# Fitting a minibinder to a galectin β-sheet

An exposed β-sheet poses an awkward chemical problem. Nonpolar and charged side chains lie side by side, so a partner must cover the former without stripping water from the latter for nothing in return. Here the target was a galectin from Bovidae, and the partner was a 94-residue minibinder.

Target sequence: MGIIKSPPRARPVPFTGMIEGGLQDGHKITVMGRVLSTGESRFSVNFQMDHTDHEIAFHFNPRFEEGRYVVCNTKQLGKWGPEERKMQMPFQKGSLFEICFEVESSAFKVMVNKNIFLYYVHRVPFYQLNAISVKGGVHLSYISFQI

Starting binder: MKFEVEADLVPIEGKEDIASMKEVMASMGFKIKLKSEDDDDDDDDAELDVELTIDADDDDDLREILREYLEHFDENGVEVDFNKIEEEDDDDDQ

Folding the sequences together gives this model.
């Protein structure tokens, strides 16, 4: 079995890429880019069903306005659940970043710039999540999927 | 293994001069193959479309090399989009 070696084209944002075969336990998804210095004061990375914004299993949403924190949530049937907020901002406007999302059986493990940042316990099954989207105030340089 | 990587290079902070970006690439010691450039009268539109040949042990090694390149370009005011990565076909016997 060959390794998938060509990542989806990372431009433009908003970006949606398909995860062939759906998300699996042990998958690692790497996103590299830069937070824009101006413009939108939020960005998000979303693990979802297809291109629809009605079913988002994991919404990872750094927010720079009013404070600096990261919101995680799940959207089911077009409705957001309760927010989980981390009052720590590992991203900096104008700066490069690397996010690694690792799918574990109980949670998404999120590493930012090679440091563990948070875990998001699965609220919905992940095996049917077949898309990742990136939206908001970032430039994407690289995105990869490791089986 | 050898990988062919296509990338777009664009100045980050108003370093709009294609020649300046080429100097940054040369200082990095890359073997760069220029595919196209767009340098019209709008200084903010400067862009180089390039191809890089990268020798890496595996996909993890390739990712670390790309990360190092991204960091170096950033330190020199160049934004990078790695938009295509292919493993090179190495069956040329001549």
């Amino acid at each position: 079995m060959g390794i998938i070696k060509s990542p989806p084209r990372a431009r433009p944002v908003p970006f949606t890429g398909m995860i062939e075969g759906g998300l699996q336990d042990g998958h690692k998804i790497t996103v590299m880019g830069r937070v824009l210095s101006t413009g939108e004061s939020r960005f998000s990375v979303n693990f979802q069903m297809d291109h629809t914004d009605h079913e988002i299993a994991f919404h990872f949403n750094p927010r720079f306005e009013e404070g600096r924190y990261v919101v995680c949530n799940t959207k089911q049937l077009g409705k957001w659940g309760p927010e989980e907020r981390k009052m720590q901002m590992p991203f900096q406007k104008g700066s490069l970043f690397e996010i690694c999302f690792e799918v574990e059986s109980s949670a998404f493990k999120v590493m930012v710039n090679k440091n563990i940042f948070l875990y998001y316990v699965h609220r919905v099954p992940f095996y049917q999540l077949n898309a990742i989207s990136v939206k908001g105030g970032v430039h994407l340089s690289y995105i990869s999927f490791q089986i | 293994m050898k990988f062919e990587v296509e990338a777009d290079l664009v100045p980050i902070e108003g370093k709009e001069d294609i020649a300046s970006m080429k100097e940054v690439m040369a200082s990095m010691g890359f073997k760069i193959k220029l595919k196209s450039e767009d340098d019209d009268d709008d200084d903010d539109d400067a862009e180089l479309d390039v191809e890089l040949t990268i020798d890496a042990d595996d996909d993890d090694d390739l990712r670390e090399i790309l990360r190092e390149y991204l960091e170096h370009f950033d330190e020199n005011g160049v934004e990078v989009d790695f938009n295509k990565i292919e493993e090179e076909d190495d069956d040329d016997d001549q």

All structures, and all gains, losses and ties described here, were computed rather than measured.

At the start, binder helix 2 lay across target M32, L96 and Y142, while binder strand 4 hydrogen-bonded to target S141. Each mutant was made from the baseline, the best binder up to that point.

## 1. R63K

Binder R63, in helix 2, rested against target T30 and hydrogen-bonded to Q146. Lysine improved predicted binding and entered the baseline. In a shifted pose, K63 lay against target T30, M32 and Y142, suggesting that its unbranched chain suited this partly nonpolar patch, at least in this background.

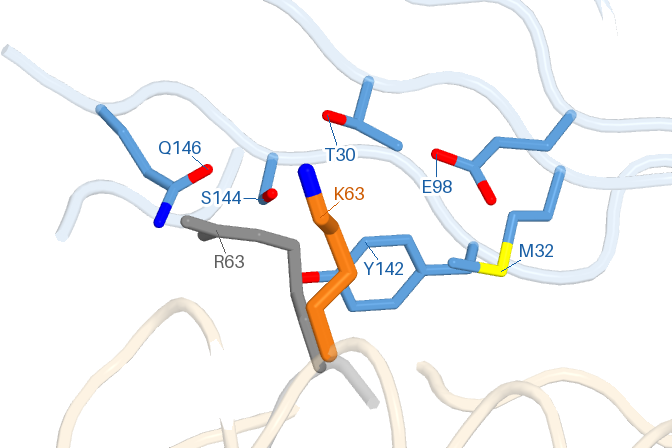
R63K near target T30, M32, Y142 and Q146, with the old side chain gray, the new one orange and target residues blue. Throughout, dashed lines are the polar contacts of just the one model drawn; some don't hold up in repeat predictions, and the text doesn't count them.

## 2. R67F

In the same helix, R67 touched target M32 and K114 and formed a salt bridge with E98. Phenylalanine was predicted to boost binding and was kept. Its ring contacted target M32, L96, F97 and E98. Covering nonpolar surface and removing a positive charge near target K114 probably outweighed the lost salt bridge.

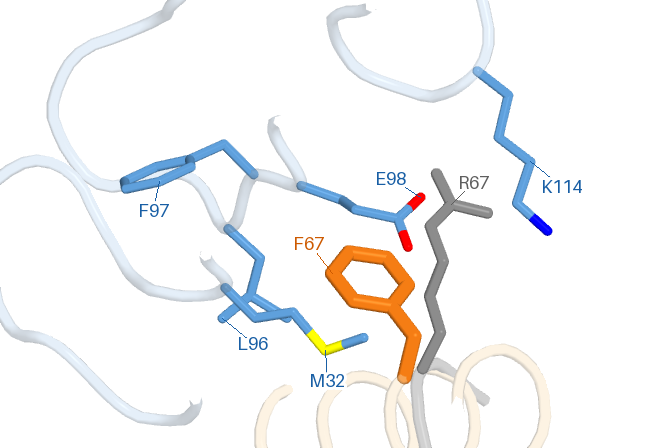
R67F among target M32, L96, F97, E98 and K114.

## 3. E64F

Binder E64, also in helix 2, only grazed target K114. Phenylalanine was predicted to be deleterious and was discarded. The ring found no lasting partner, so the mutation may have traded a weak electrostatic attraction for exposed nonpolar surface.

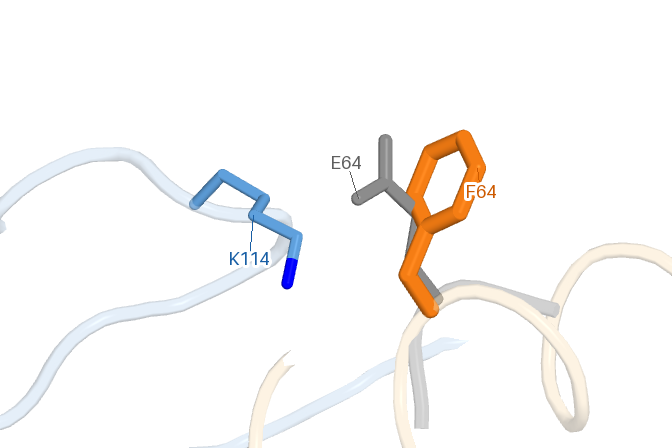
E64F beside target K114.

## 4. I12T

The binder's loop residue I12 made marginal contact with target R34. With threonine, predicted binding was unchanged, and the baseline stood. T12 was equally peripheral, which likely made its polarity unimportant.

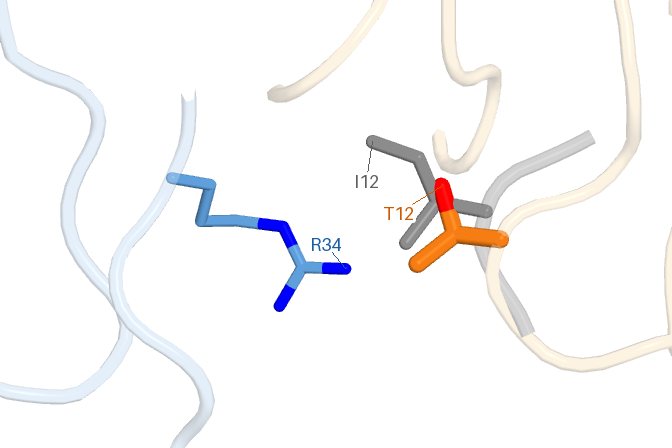
I12T beside target R34.

## 5. L66Y/F82H

L66 in helix 2 and F82 in strand 4 both leaned on target Y142, and F82 shared a backbone hydrogen bond with target S141. Predicted binding was greatly reduced, and the mutant was dropped. No reliable bound arrangement emerged. Crowding by tyrosine or the polarity of histidine could have been responsible.

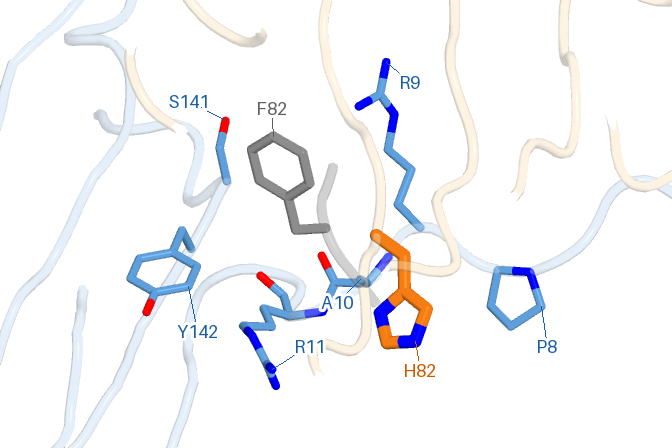
F82H, laid onto the earlier design's pose, near target S141 and Y142.

## 6. L66M/F82A

The same two neighbors of target Y142 became methionine and alanine. This pair was predicted to be very harmful and was rejected. The pose shifted, with M66 still reaching target Y142. A82 kept the backbone bond to target S141 but lost contact with Y142, pointing to the missing ring as a likely, though not isolated, cause.

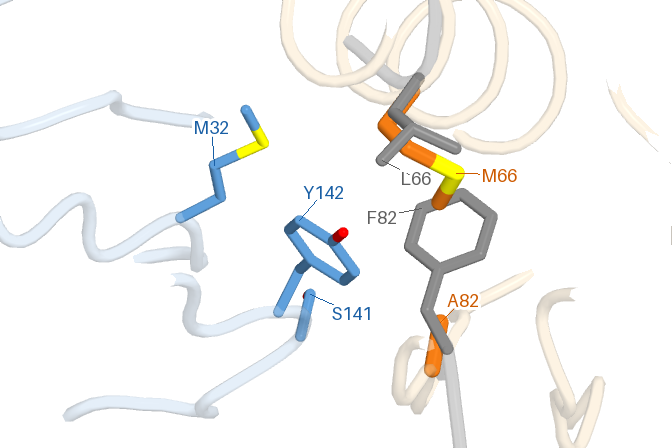
L66M/F82A near target M32, S141 and Y142.

## 7. D38I/N83I

Binder D38, in strand 2, had no persistent target contact, while N83 in strand 4 hydrogen-bonded to the backbone of target A10. The two isoleucines were predicted to be neutral and were not kept. I38 remained unengaged and I83 settled against target R9, perhaps offsetting the lost bond.

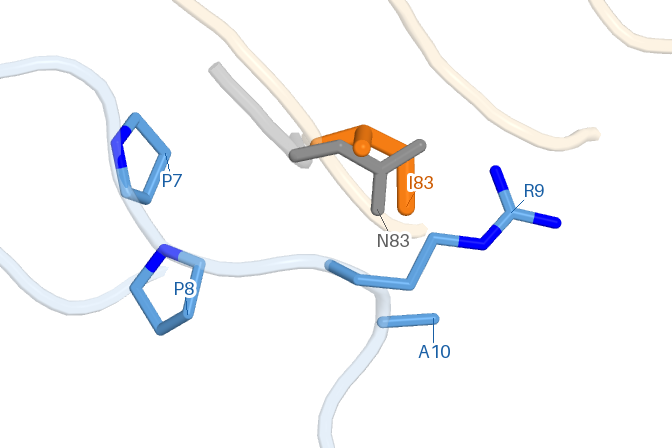
N83I beside target P7, P8, R9 and A10.

## 8. D8T/L70M

D8 in strand 1 brushed target R9 and A10, and L70 in helix 2 sat against target M32 and S141. Predicted binding was stronger, and both mutations were adopted. T8 stayed peripheral, whereas M70 added target G33 and L96 to leucine's contacts. Binder D81 also gained a hydrogen bond to target S141. Flexible methionine, molding to the sheet, seems the likelier contributor.

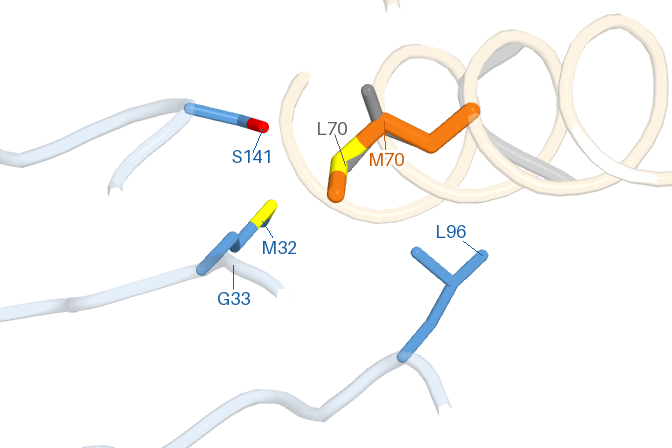
L70M among target M32, G33, L96 and S141.

## 9. D38G/E47N/M70A

Binder strand residues D38 and E47 had no stable target partners, while M70 covered target M32, G33, L96 and S141. The triple mutation was predicted to diminish binding sharply and was discarded. G38 and N47 remained unengaged, and A70 merely skimmed target L96. A gap at position 70 is a plausible cause, although glycine might also have loosened strand 2.

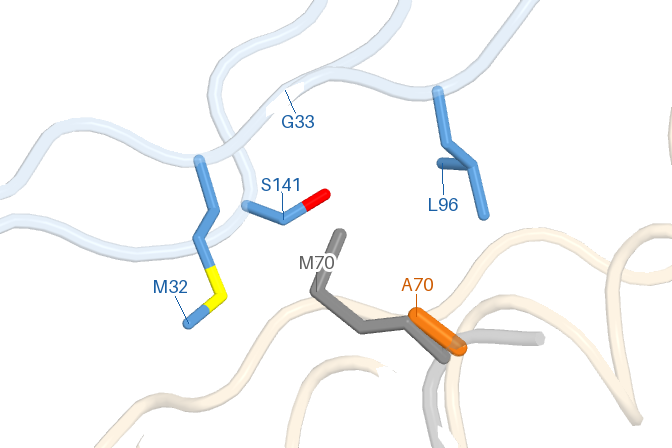
M70A among target M32, G33, L96 and S141.

## 10. L66V/E79Y/D81T

Binder L66 touched target Y142. In strand 4, E79 formed a salt bridge with target R34 and touched H139, while D81 hydrogen-bonded to target H139 and S141. Predicted binding was essentially unchanged, so the baseline stayed.

In a shifted pose, V66 still met target Y142, Y79 hydrogen-bonded to target R34, and T81 kept the bond to target H139. Each replacement apparently preserved enough of its predecessor's role, though opposing effects may have canceled.

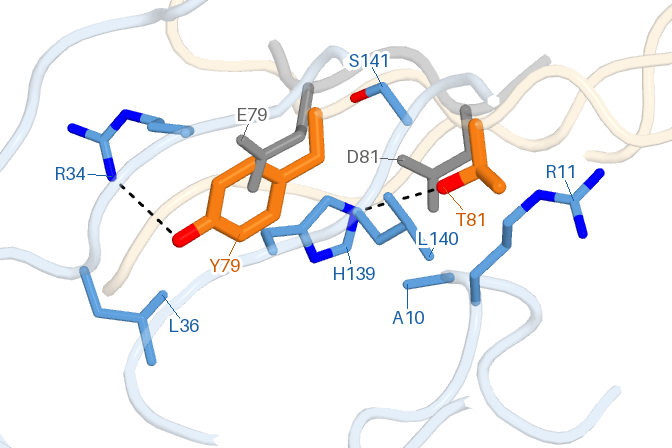
E79Y and D81T near target A10, R11, R34 and H139.

## 11. D38K/D74H

Binder D38 made no regular contact, while D74 in helix 2 paired with the charge of target R34 and touched L96. The mutations were predicted to be beneficial, and both were carried forward. K38 found no partner. H74 gave up the salt bridge but hydrogen-bonded to the backbone of target G94 and stayed against L96, which binder E71 now also touched. A closer fit there may explain the gain, although the altered net charge could have contributed.

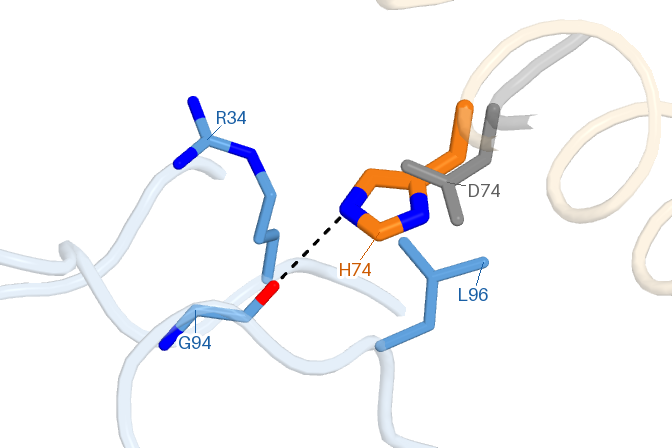
D74H near target R34, G94 and L96.

## 12. D81V/F82H

Binder D81 touched target R11 and hydrogen-bonded to H139 and S141, while binder F82 engaged target S141 and Y142. Predicted binding was far weaker, and neither mutation was kept. The mutant could not be placed reliably. Both mutants containing H82 thus behaved alike, which casts suspicion on its smaller, more polar ring.

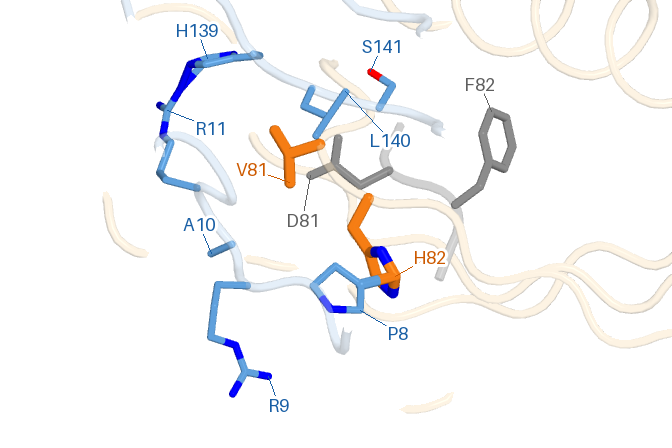
D81V/F82H near target R11, H139 and S141.

## 13. D58N/E79D/F82Y

Binder loop residue D58 had no lasting contact, E79 engaged target R34 and H139, and F82 met target S141 and Y142. Together the mutations were predicted to be helpful, and all joined the baseline. N58 remained free, while D79 and Y82 kept their predecessors' interactions. Elsewhere, binder H74 gained contact with target R34, but binder M70 and D81 lost some contacts. These changes do not clearly explain the gain.

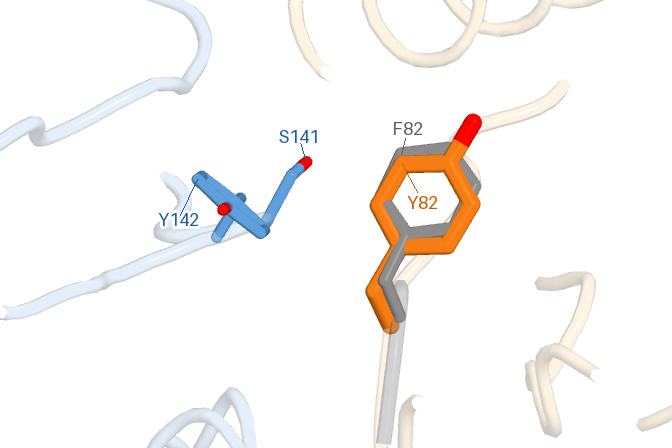
F82Y beside target S141 and Y142.

## 14. A26K/D81A

A26 in helix 1 had no consistent target partner, and D81 hydrogen-bonded to target H139. The pair was predicted to be harmless but was not adopted. K26 stayed unengaged, and A81 made only glancing contacts. As the pose shifted, the backbone of binder V80 bonded to target H139, possibly compensating.

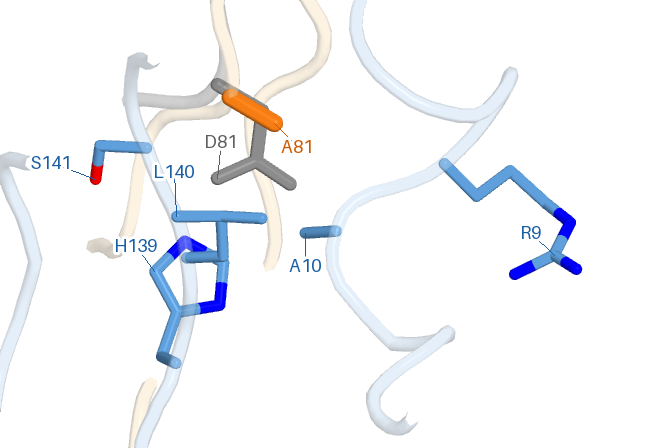
D81A near target H139, L140 and S141.

## 15. V10T/K84E

V10 in strand 1 lightly touched target H139, as K84 in strand 4 did target P7. The mutations left predicted binding unchanged and were set aside. T10 remained marginal, while E84 formed a salt bridge with target K5. Such ion pairs often barely repay the cost of shedding water, which may have applied here.

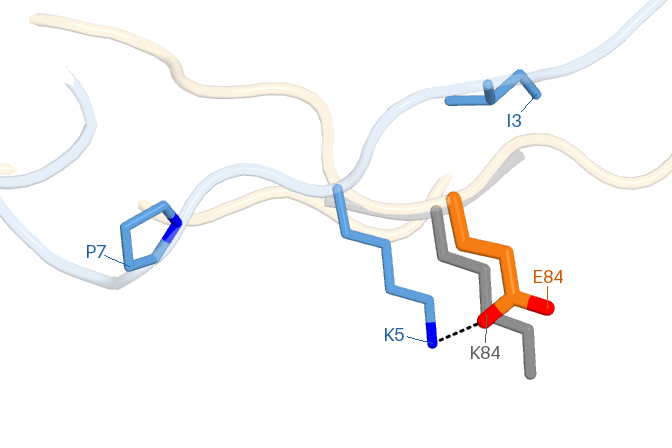
K84E near target I3, K5 and P7.

## 16. K63R/E86T

Binder K63 hydrogen-bonded to target T30 and Q146 and lay against M32 and Y142. E86 in strand 4 grazed target K5. The mutations were predicted to be neutral, and the baseline held. R63 kept these contacts except the hydrogen bond to target T30, and T86 had no stable partner. Lysine's earlier advantage may therefore have depended on its surroundings, or been masked here by E86T.

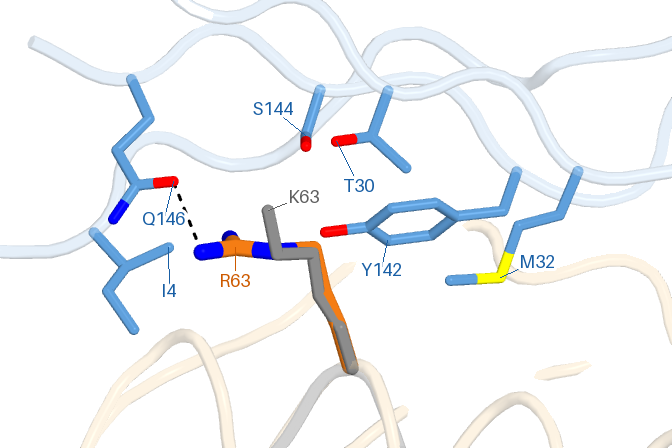
K63R near target T30, M32, Y142 and Q146.

## 17. V80Y

V80 in strand 4 engaged target S141 through a backbone hydrogen bond. Tyrosine greatly reduced predicted binding and was rejected. The bond survived, but binder K63 no longer packed against target T30, nor binder F67 against target E98. The bulky ring may have disturbed the binder's own packing and thereby the seating of helix 2.

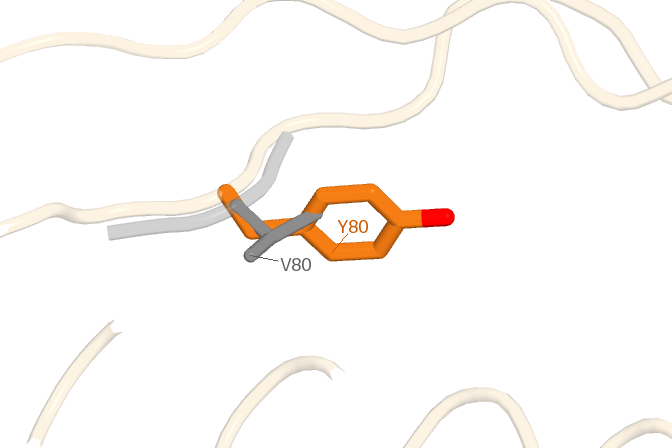
V80Y, with no target residue close enough to be drawn.

## What the target wants

The best design was mutant 13, combining D8T/D38K/D58N/R63K/R67F/L70M/D74H/E79D/F82Y. Its predicted binding was greatly improved over the start, and its interface was modelled with confidence.

Final binder: MKFEVEATLVPIEGKEDIASMKEVMASMGFKIKLKSEKDDDDDDDAELDVELTIDADNDDDLKEILFEYMEHFHENGVDVDYNKIEEEDDDDDQ

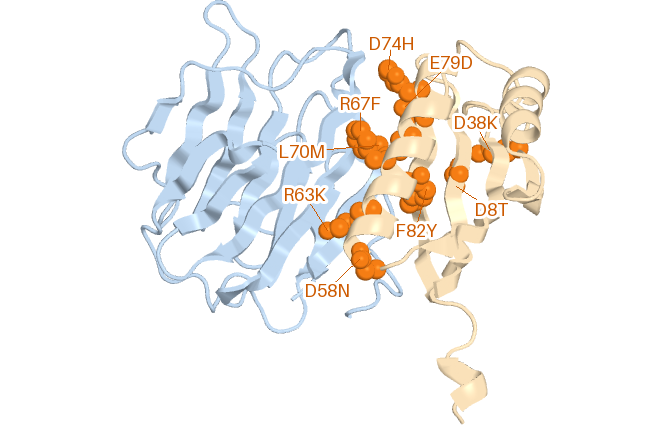
The final complex, with the target pale blue, the binder pale orange and side chains that differ from the start as orange spheres.

Along binder helix 2, the predictions favored nonpolar coverage of target M32 and L96, with phenylalanine at 67 and probably methionine at 70. At the flanks, they favored lysine at 63 near target T30 and Q146, although arginine was later tolerated, and apparently histidine at 74 near target G94. An aliphatic residue at 66 suited target Y142.

Along strand 4, they favored backbone bonding to target S141 together with phenylalanine or tyrosine at 82 against target Y142. Position 79 accepted several side chains able to bond with target R34, and positions 81, 83 and 84 appeared permissive.

The predictions argued against aromatic bulk at binder positions 64 and 80 and, on the evidence of combined mutations, against alanine at 70 and alanine or histidine at 82.